An acidic protein surface is awkward to bind, because carboxylates are well hydrated and need new polar partners when a binder displaces their water. The site here, on a P-II family nitrogen regulatory protein from Thermodesulfobacteriota, combined an acidic helix with nearby strands, loops and some hydrophobic side chains. The binder was a nanobody. All structures and reported effects came from computer prediction rather than measurement.

Target sequence: MDMYWVFYDAAYDEDVMETLEGCCVTGFTKWDRVLGKGPHAVPKMDNAVWPGYNCAVVVVALDEESAHLRASLLELRKKLGGRGMEIFRTGAERIEDEQV

Starting nanobody: EVQLLESGGGLVQAGDSLRLSCAASGRNSNSSAMGWFRQAPGKEREFVAAITGLLGKTYYADSVKGRFTISRDNAKNTVYLQMNSLKPEDTAIYYCAARRYYSGRDYGSEEKYDYWGQGTQVTVSS

Backbone model:
């Protein structure tokens, strides 16, 4: 399983979410408002000094679906100009409640 | 704290063109989706057009397809409705609406929008 984290400017939310639906993503976790700073950008803290904020979404994809999701997110980032959208992938394992 | 201000309404004759503007202001005023609705006297408010995302996908009510065009200037946080070949039945108060976060693909549904302007009157005489 692959876990995808996408952090993006809140202005991109329609584009990102429509892309996920186009990939037939059935499960996601989303934060509508997250604050932070990229290493090469000004902070986004949703205040007068550092205006703006991001959304974040997490999708866990099975291996056969992962390549399509990755390709679709990369294509979207390119269409949006390559800024304000960070995509991370890590391996993931579902933790079960009980083992016999 | 997003505020929407419509402008460009007025009285025109059938067949004329008119361009409405909706300026978004306030902190975090950049919107993911914006749209236009209209309400004629004695009728329910109805969907006219919407533009979504920075890629600018557009949606139109059947009654205005081919005559109206929605567009957005992202640098100005302003949405436009170009209305061509106006008819008396286009007479209504036109409202700008916006939502900050994705809430589904039904852009014609009023409950999907969080912010509303006060409206601008368009009157089309025969």
């Amino acid at each position: 399983m692959d876990m995808y984290w996408v952090f993006y400017d809140a202005a991109y939310d329609e584009d990102v979410m429509e892309t996920l639906e186009g990939c037939c993503v059935t499960g996601f976790t989303k934060w509508d408002r997250v604050l932070g700073k990229g290493p090469h950008a000004v902070p986004k803290m949703d205040n007068a000094v550092w205006p703006g904020y991001n959304c974040a979404v997490v999708v866990v994809a099975l291996d056969e679906e992962s390549a399509h999701l990755r390709a679709s997110l990369l294509e979207l980032r390119k269409k949006l100009g390559g800024r304000g959208m960070e995509i991370f992938r890590t391996g993931a394992e579902r933790i079960e409640d009980e083992q016999v | 704290e997003v505020q929407l201000l419509e402008s460009g309404g007025g009285l025109v004759q059938a067949g004329d063109s008119l361009r409405l503007s909706c300026a978004a202001s306030g902190r975090n005023s950049n919107s993911s989706a914006m749209g236009w609705f209209r309400q004629a006297p004695g009728k329910e408010r109805e969907f006219v057009a919407a533009i979504t995302g920075l890629l600018g996908k557009t949606y139109y009510a059947d009654s205005v397809k081919g005559r109206f065009t929605i567009s957005r200037d992202n640098a100005k946080n302003t949405v436009y409705l170009q209305m061509n070949s106006l008819k008396p039945e286009d007479t209504a108060i036109y409202y700008c609406a916006a939502r900050r976060y994705y809430s589904g693909r039904d852009y014609g549904s009023e409950e999907k929008y969080d912010y509303w302007g006060q409206g601008t009157q368009v009157t089309v005489s025969s």

Numbering ran sequentially along each chain, with no antibody scheme. All swaps were in the nanobody. Each trial was built on and compared with the reference, the best design up to that point.

## Trial 1: CDR2

Swapping G to M at position 53 and L to N at 55 greatly reduced predicted binding, leaving no reliable model of the complex. G53 had grazed target E14 and D15, while L55 had lain against D15, K79 and L80. Crowding or lost hydrophobic contact could have been responsible.

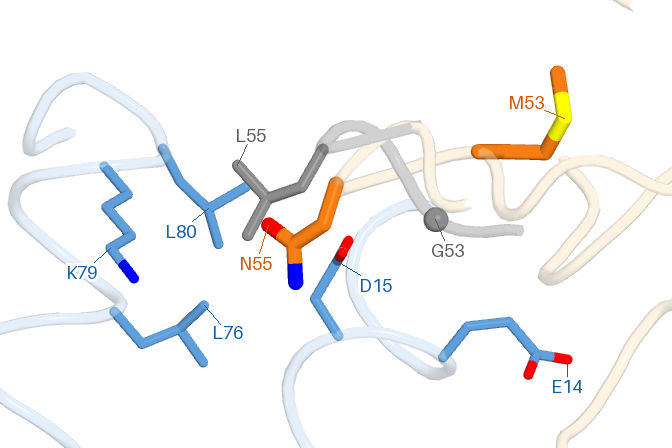
L to N at 55 and G to M at 53, overlaid on the earlier pose near target E14, D15, K79 and L80, with old side chains gray, new ones orange and target residues blue. In every panel, a dashed line is a polar contact in that particular model; only those that persist from model to model count as bonds in the text.

## Trial 2: CDR2 and CDR3

With L to M at position 54 and Y to H at 101, predicted affinity was much higher. M54 kept its contact with target Y12 and backbone hydrogen bond to D15, and also reached A11. H101 gave up target C55, retained the hydrogen bond to Y53 and added one to the D32 backbone. Binder T52 also settled against target E14. Either swap may have supplied the gain, and both entered the reference.

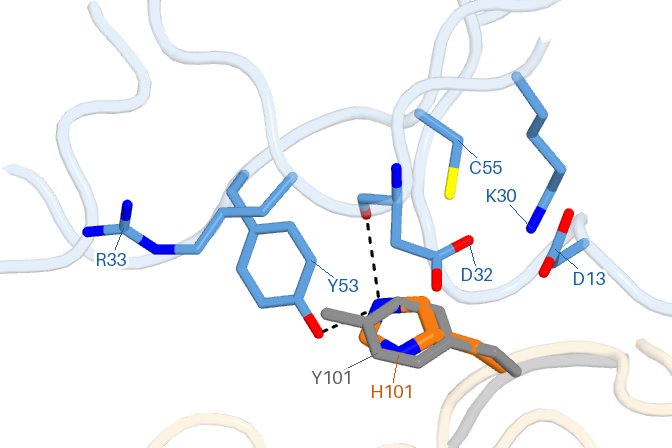
Y to H at 101, near target D32, Y53 and C55.

## Trial 3: CDR2 and CDR3

M to G at position 54, Y to T at 59 and R to Y at 100 improved predicted binding. Locally, contacts were lost: G54 kept only the backbone bond to target D15, T59 dropped a hydrogen bond to E18, and Y100 merely skimmed A10 and Y53. However, binder T52 now hydrogen-bonded to target D15, and L55 reached target L76. Glycine may have let CDR2 sit more snugly. All three swaps were carried forward.

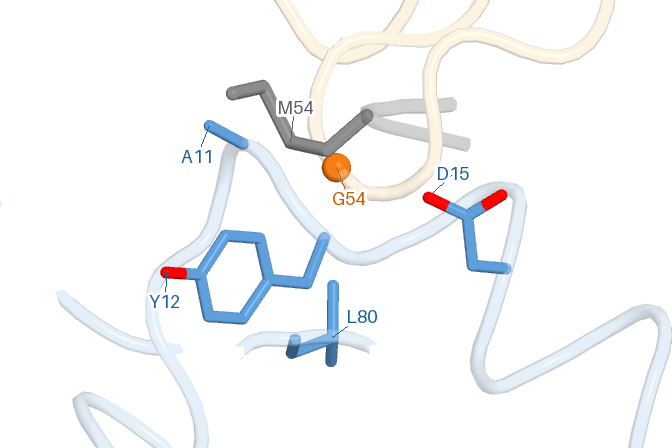
M to G at 54, near target A11, Y12 and D15.

## Trial 4: CDR1, CDR2 and CDR3

S to H at position 31, S to D at 32, G to M at 54 and Y to N at 100 made a far poorer predicted binder. The new aspartate sat beside target D13 and E14, where repulsion was plausible. M54 regained target A11 and Y12, but the T52 bond to target D15 and the L55 contact with target L76 disappeared. Positions 31 and 100 stayed peripheral.

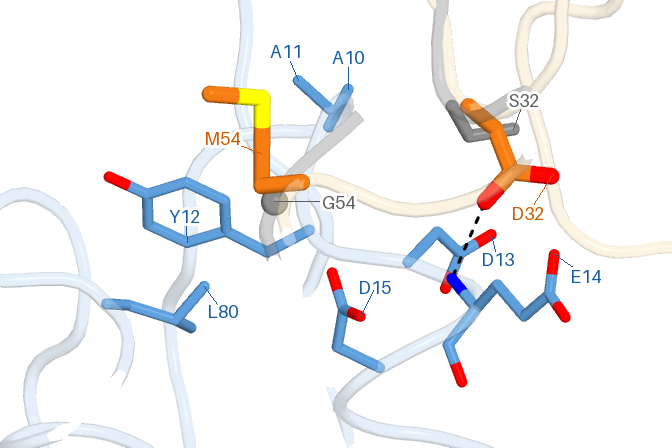
S to D at 32 and G to M at 54, near target Y12, D13, E14 and D15.

## Trial 5: CDR1 and CDR2

Predicted affinity was much lower after S to M at position 32 and G to N at 54. S32 had touched target A11 and hydrogen-bonded to E14, a bond methionine's side chain could not replace. G54 had bonded to target D15 through its backbone. The new pose was too uncertain to show what either larger residue did.

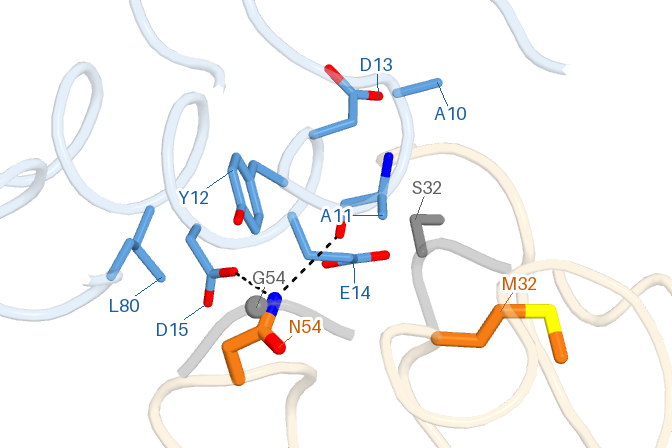
G to N at 54 and S to M at 32, near target A11, E14 and D15.

## Trial 6: All three loops

S to M at position 32, K to E at 57, Y to Q at 100 and Y to L at 102 were predicted to destabilize the complex severely. No dependable pose emerged. K57 had formed a salt bridge with target E18, which glutamate would be expected to repel. Y102 had stretched along the target's acidic helix and hydrogen-bonded to E21, through a hydroxyl that leucine lacks.

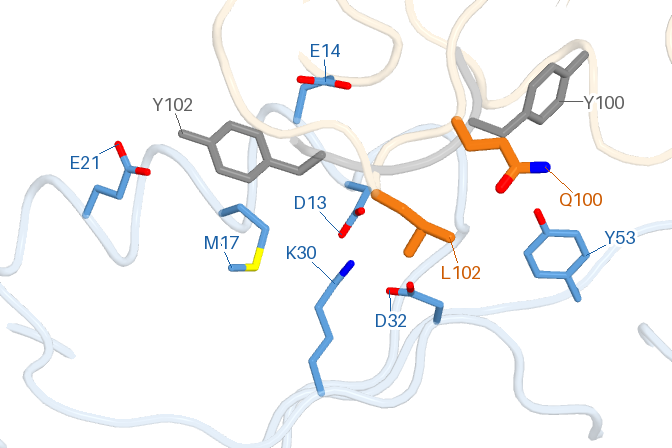
Y to L at 102 and Y to Q at 100, overlaid on the earlier pose near target M17, E21 and Y53.

## Trial 7: CDR1 and CDR3

N to W at position 28 with G to N at 104 reduced predicted binding. N28 had rested on target Y53, but tryptophan found no lasting contact, and N104 only brushed target E14. Binder H101 also lost its packing against target Y53, suggesting a loosening of that edge.

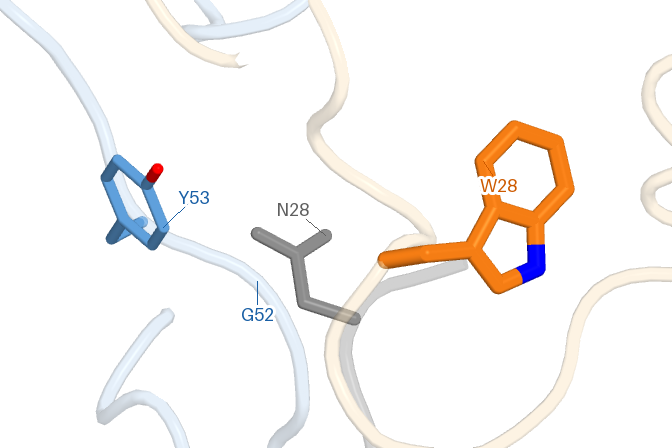
N to W at 28, near target G52 and Y53.

## Trial 8: CDR1 and CDR3

R to F at position 27 and H to K at 101 were expected to reduce affinity sharply, and the binder could not be placed with confidence. Phenylalanine removed the charge that had paired with target D46. Lysine, although positive, may have been a poor substitute for a compact ring against target D32 and Y53.

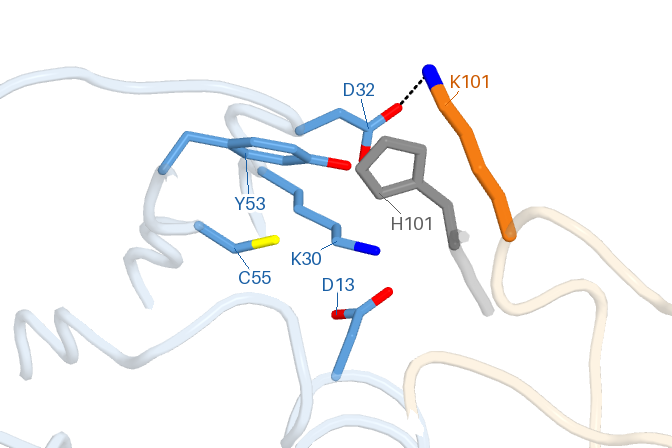
H to K at 101, near target D32 and Y53.

## Trial 9: All three loops

S to F at position 31, G to L at 54 and H to Y at 101 gave much lower predicted affinity, with no trustworthy pose. S31 had scarcely met target A11. The other swaps restored starting residues, possibly undoing the fit gained near target D15 and D32.

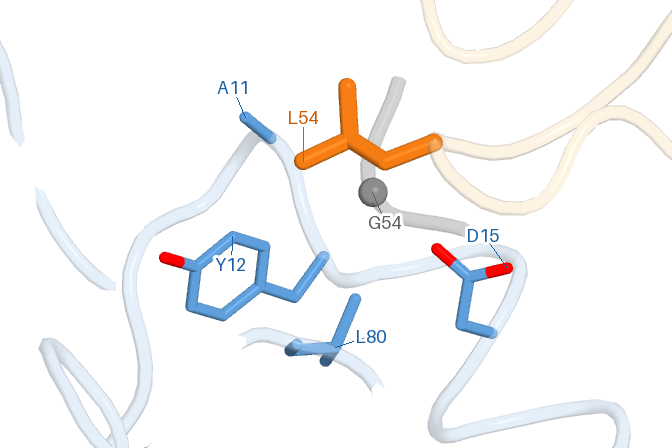
G to L at 54, near target A11, Y12 and D15.

## Trial 10: CDR1 and CDR2

The variant with S to D at position 31, S to L at 32 and G to R at 53 was a poorer predicted binder. D31 and R53 both packed against target A11, but D31 also approached the like-charged target D9. L32 lost serine's contacts with target A11 and E14. Those costs apparently outweighed new hydrogen bonds from binder N28 to target D46 and G52.

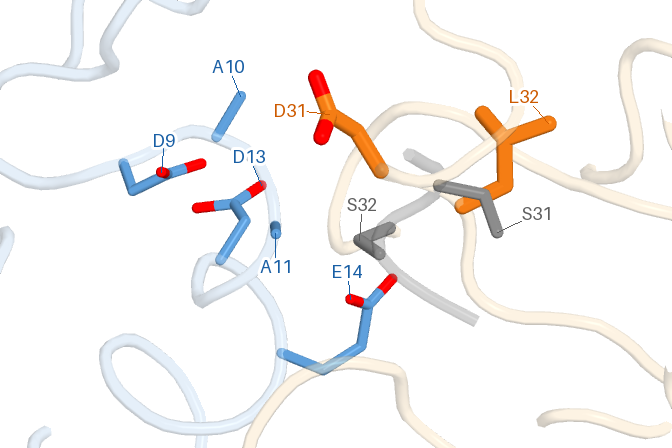
S to L at 32 and S to D at 31, near target D9, A11 and E14.

## Trial 11: All three loops

R to T at position 27, L to R at 55, K to S at 57 and Y to P at 107 reduced predicted binding drastically. The pose was unresolved, but the swaps removed the side chains behind salt bridges to target D46 and E18, hydrophobic packing against L76 and L80, and hydrogen bonds to E14 and E18.

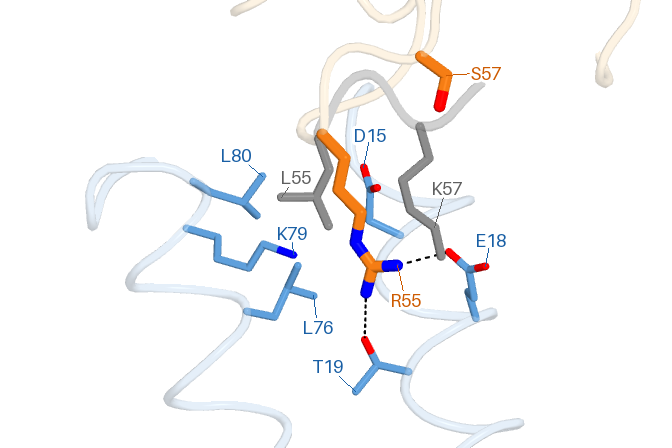
L to R at 55 and K to S at 57, near target E18, L76 and L80.

## Trial 12: All three loops

A much poorer predicted binder came from N to D at position 28, G to L at 54, K to R at 57 and H to Y at 101. There was no credible pose to inspect. Arginine preserved the charge that had paired with target E18, while aspartate replaced a neutral neighbor of target Y53. The two reversions shared with trial 9 were suspects, though neither was isolated.

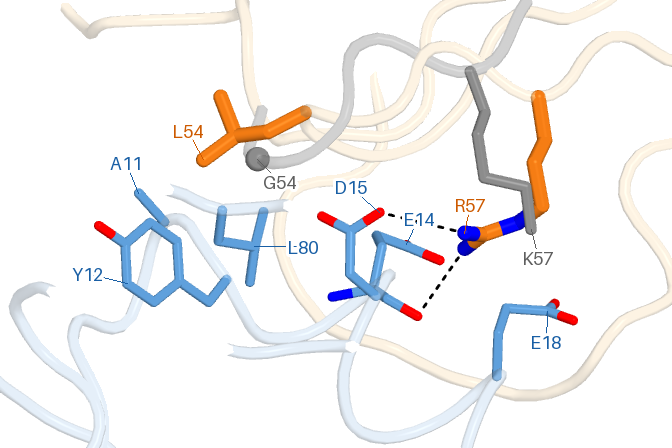
G to L at 54 and K to R at 57, near target Y12, D15 and E18.

## Trial 13: CDR1 and CDR2

S to G at position 31, A to H at 33 and L to F at 55 were predicted to destabilize the complex strongly, leaving its arrangement uncertain. A33 had sat against target E14, and L55 against D15, L76, K79 and L80. Rigid rings may have fitted these spots badly.

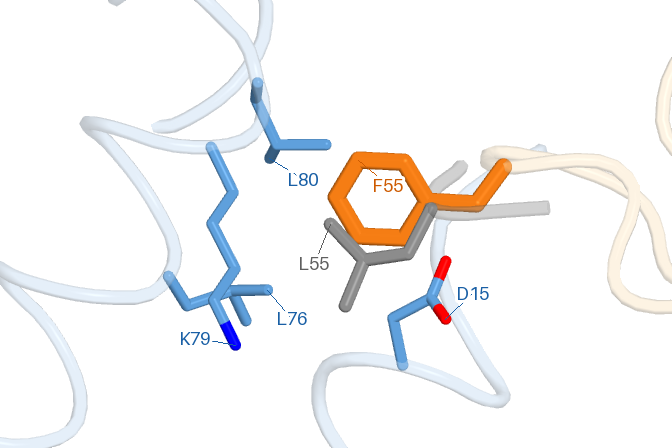
L to F at 55, near target D15, L76, K79 and L80.

## Trial 14: CDR2 and CDR3

Predicted affinity was far lower with T to R at position 52, L to Y at 55 and Y to M at 102. Without a reliable pose, the cause stayed open. The swaps removed hydroxyls that had bonded to target D15 and E21, and changed the shape presented to target L76 and L80.

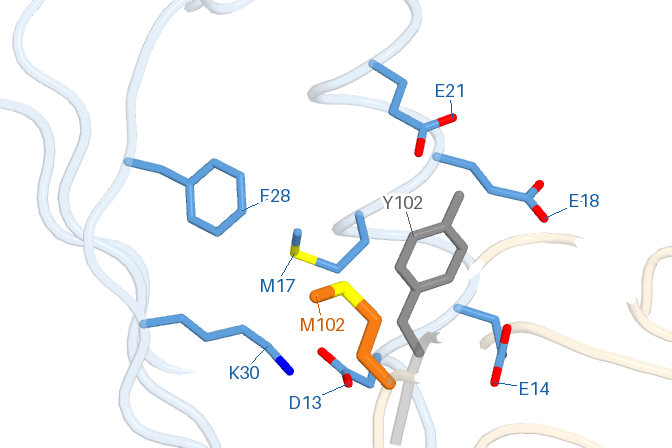
Y to M at 102, overlaid on the earlier pose near target E14, M17 and E21.

## Trial 15: All three loops

A to K at position 33, T to S at 52, L to V at 55 and Y to W at 107 greatly reduced predicted binding. K33 gained a salt bridge with target E14, and S52 preserved threonine's contacts. However, the shorter V55 no longer reached target L76, and W107 lost the hydrogen bonds to target E14 and E18. The added charge pair apparently could not compensate.

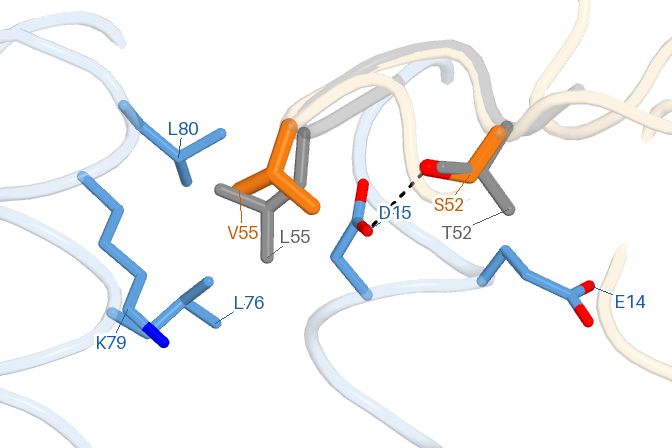
L to V at 55 and T to S at 52, near target D15, L76 and L80.

## Trial 16: CDR1 and CDR3

R to V at position 27, R to I at 99 and Y to H at 107 were expected to reduce affinity substantially. V27 still touched target D46 and N47, but without a salt bridge. I99 lost the salt bridge to target E14. H107 packed against that glutamate without tyrosine's hydrogen bonds to it and E18, perhaps for lack of reach.

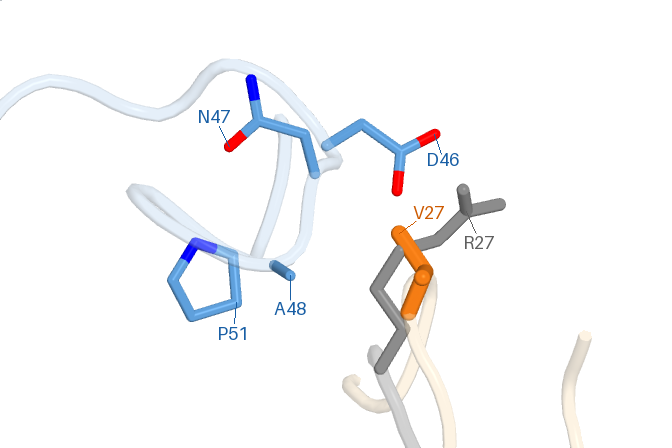
R to V at 27, near target D46 and N47.

## Trial 17: CDR1 and CDR3

S to T at position 29, S to F at 31, R to E at 99 and D to N at 106 improved predicted binding. Their own contacts did not explain this. Positions 29 and 106 stayed off the target, F31 only grazed target A11, and E99 traded a salt bridge with target E14 for a like-charge encounter. Elsewhere, binder N30 packed against target A11, G54 bonded to that alanine's backbone, and T52 packed against target D15, so a subtle reseating may have helped. All four swaps joined the reference.

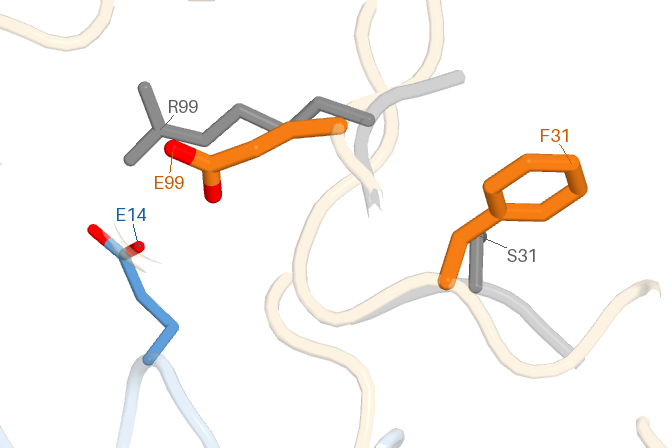
R to E at 99 and S to F at 31, with target E14.

## Trial 18: All three loops

N to S at position 30, F to S at 31, L to R at 55 and Y to K at 102 gave a far poorer predicted binder. The pose shifted, with S31 rather than residue 30 touching target A11. R55 formed a salt bridge with target D15 but lost L76 and approached the positive K79. K102 paired with target E14 but abandoned M17 and E21. Binder T52 and G54 lost their bonds to target D15, so the new salt bridges seemingly came at the expense of fit.

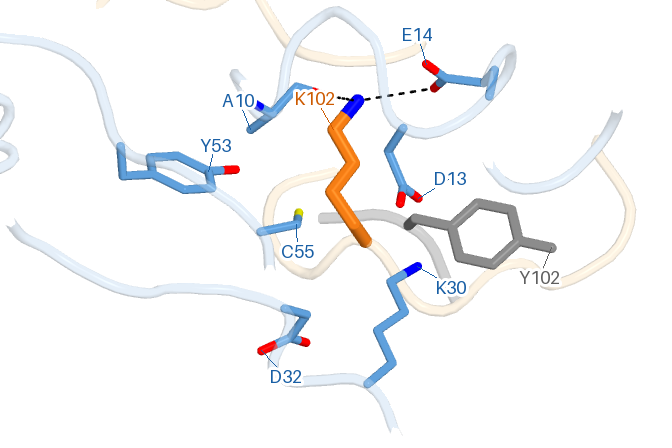
Y to K at 102, with the old binder overlaid on the new pose near target A10, D13 and E14.

## The design and the site

The best design came from trial 17 and retained the swaps accumulated in trials 2, 3 and 17. Its predicted affinity was much higher than at the start, and its interface was modelled with confidence.

Final nanobody: EVQLLESGGGLVQAGDSLRLSCAASGRNTNFSAMGWFRQAPGKEREFVAAITGGLGKTTYADSVKGRFTISRDNAKNTVYLQMNSLKPEDTAIYYCAAEYHYSGRNYGSEEKYDYWGQGTQVTVSS

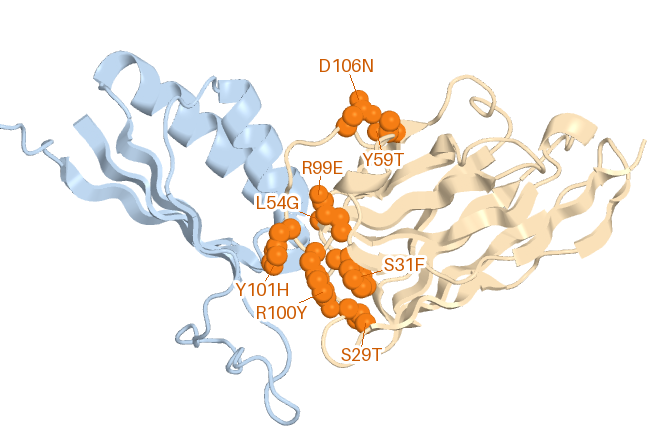
The final complex, with the target pale blue, the binder pale orange and side chains that differ from the start as orange spheres.

Because swaps always came in groups, individual preferences remained inferences. In CDR2, the predictions favored a small hydroxyl at 52 and glycine at 54 beside target D15, leucine at 55 against target L76 and L80, and lysine at 57 opposite target E18. In CDR3, they favored histidine at 101 against target D32 and Y53, tyrosine at 102 along the helix to E21, and tyrosine at 107 bonding to E14 and E18. In CDR1, they favored arginine at 27 near target D46 and a small serine at 32.

The predictions argued against bulk or negative charge at 32, replacing L55 or either of those tyrosines, and adding positive residues simply because the target was acidic. Variants with new salt bridges fared poorly, while the best design tolerated E99 beside target E14. Overall, the predictions favored close-fitting loops with well-placed hydrogen bonds and one leucine on the target's hydrophobic patch.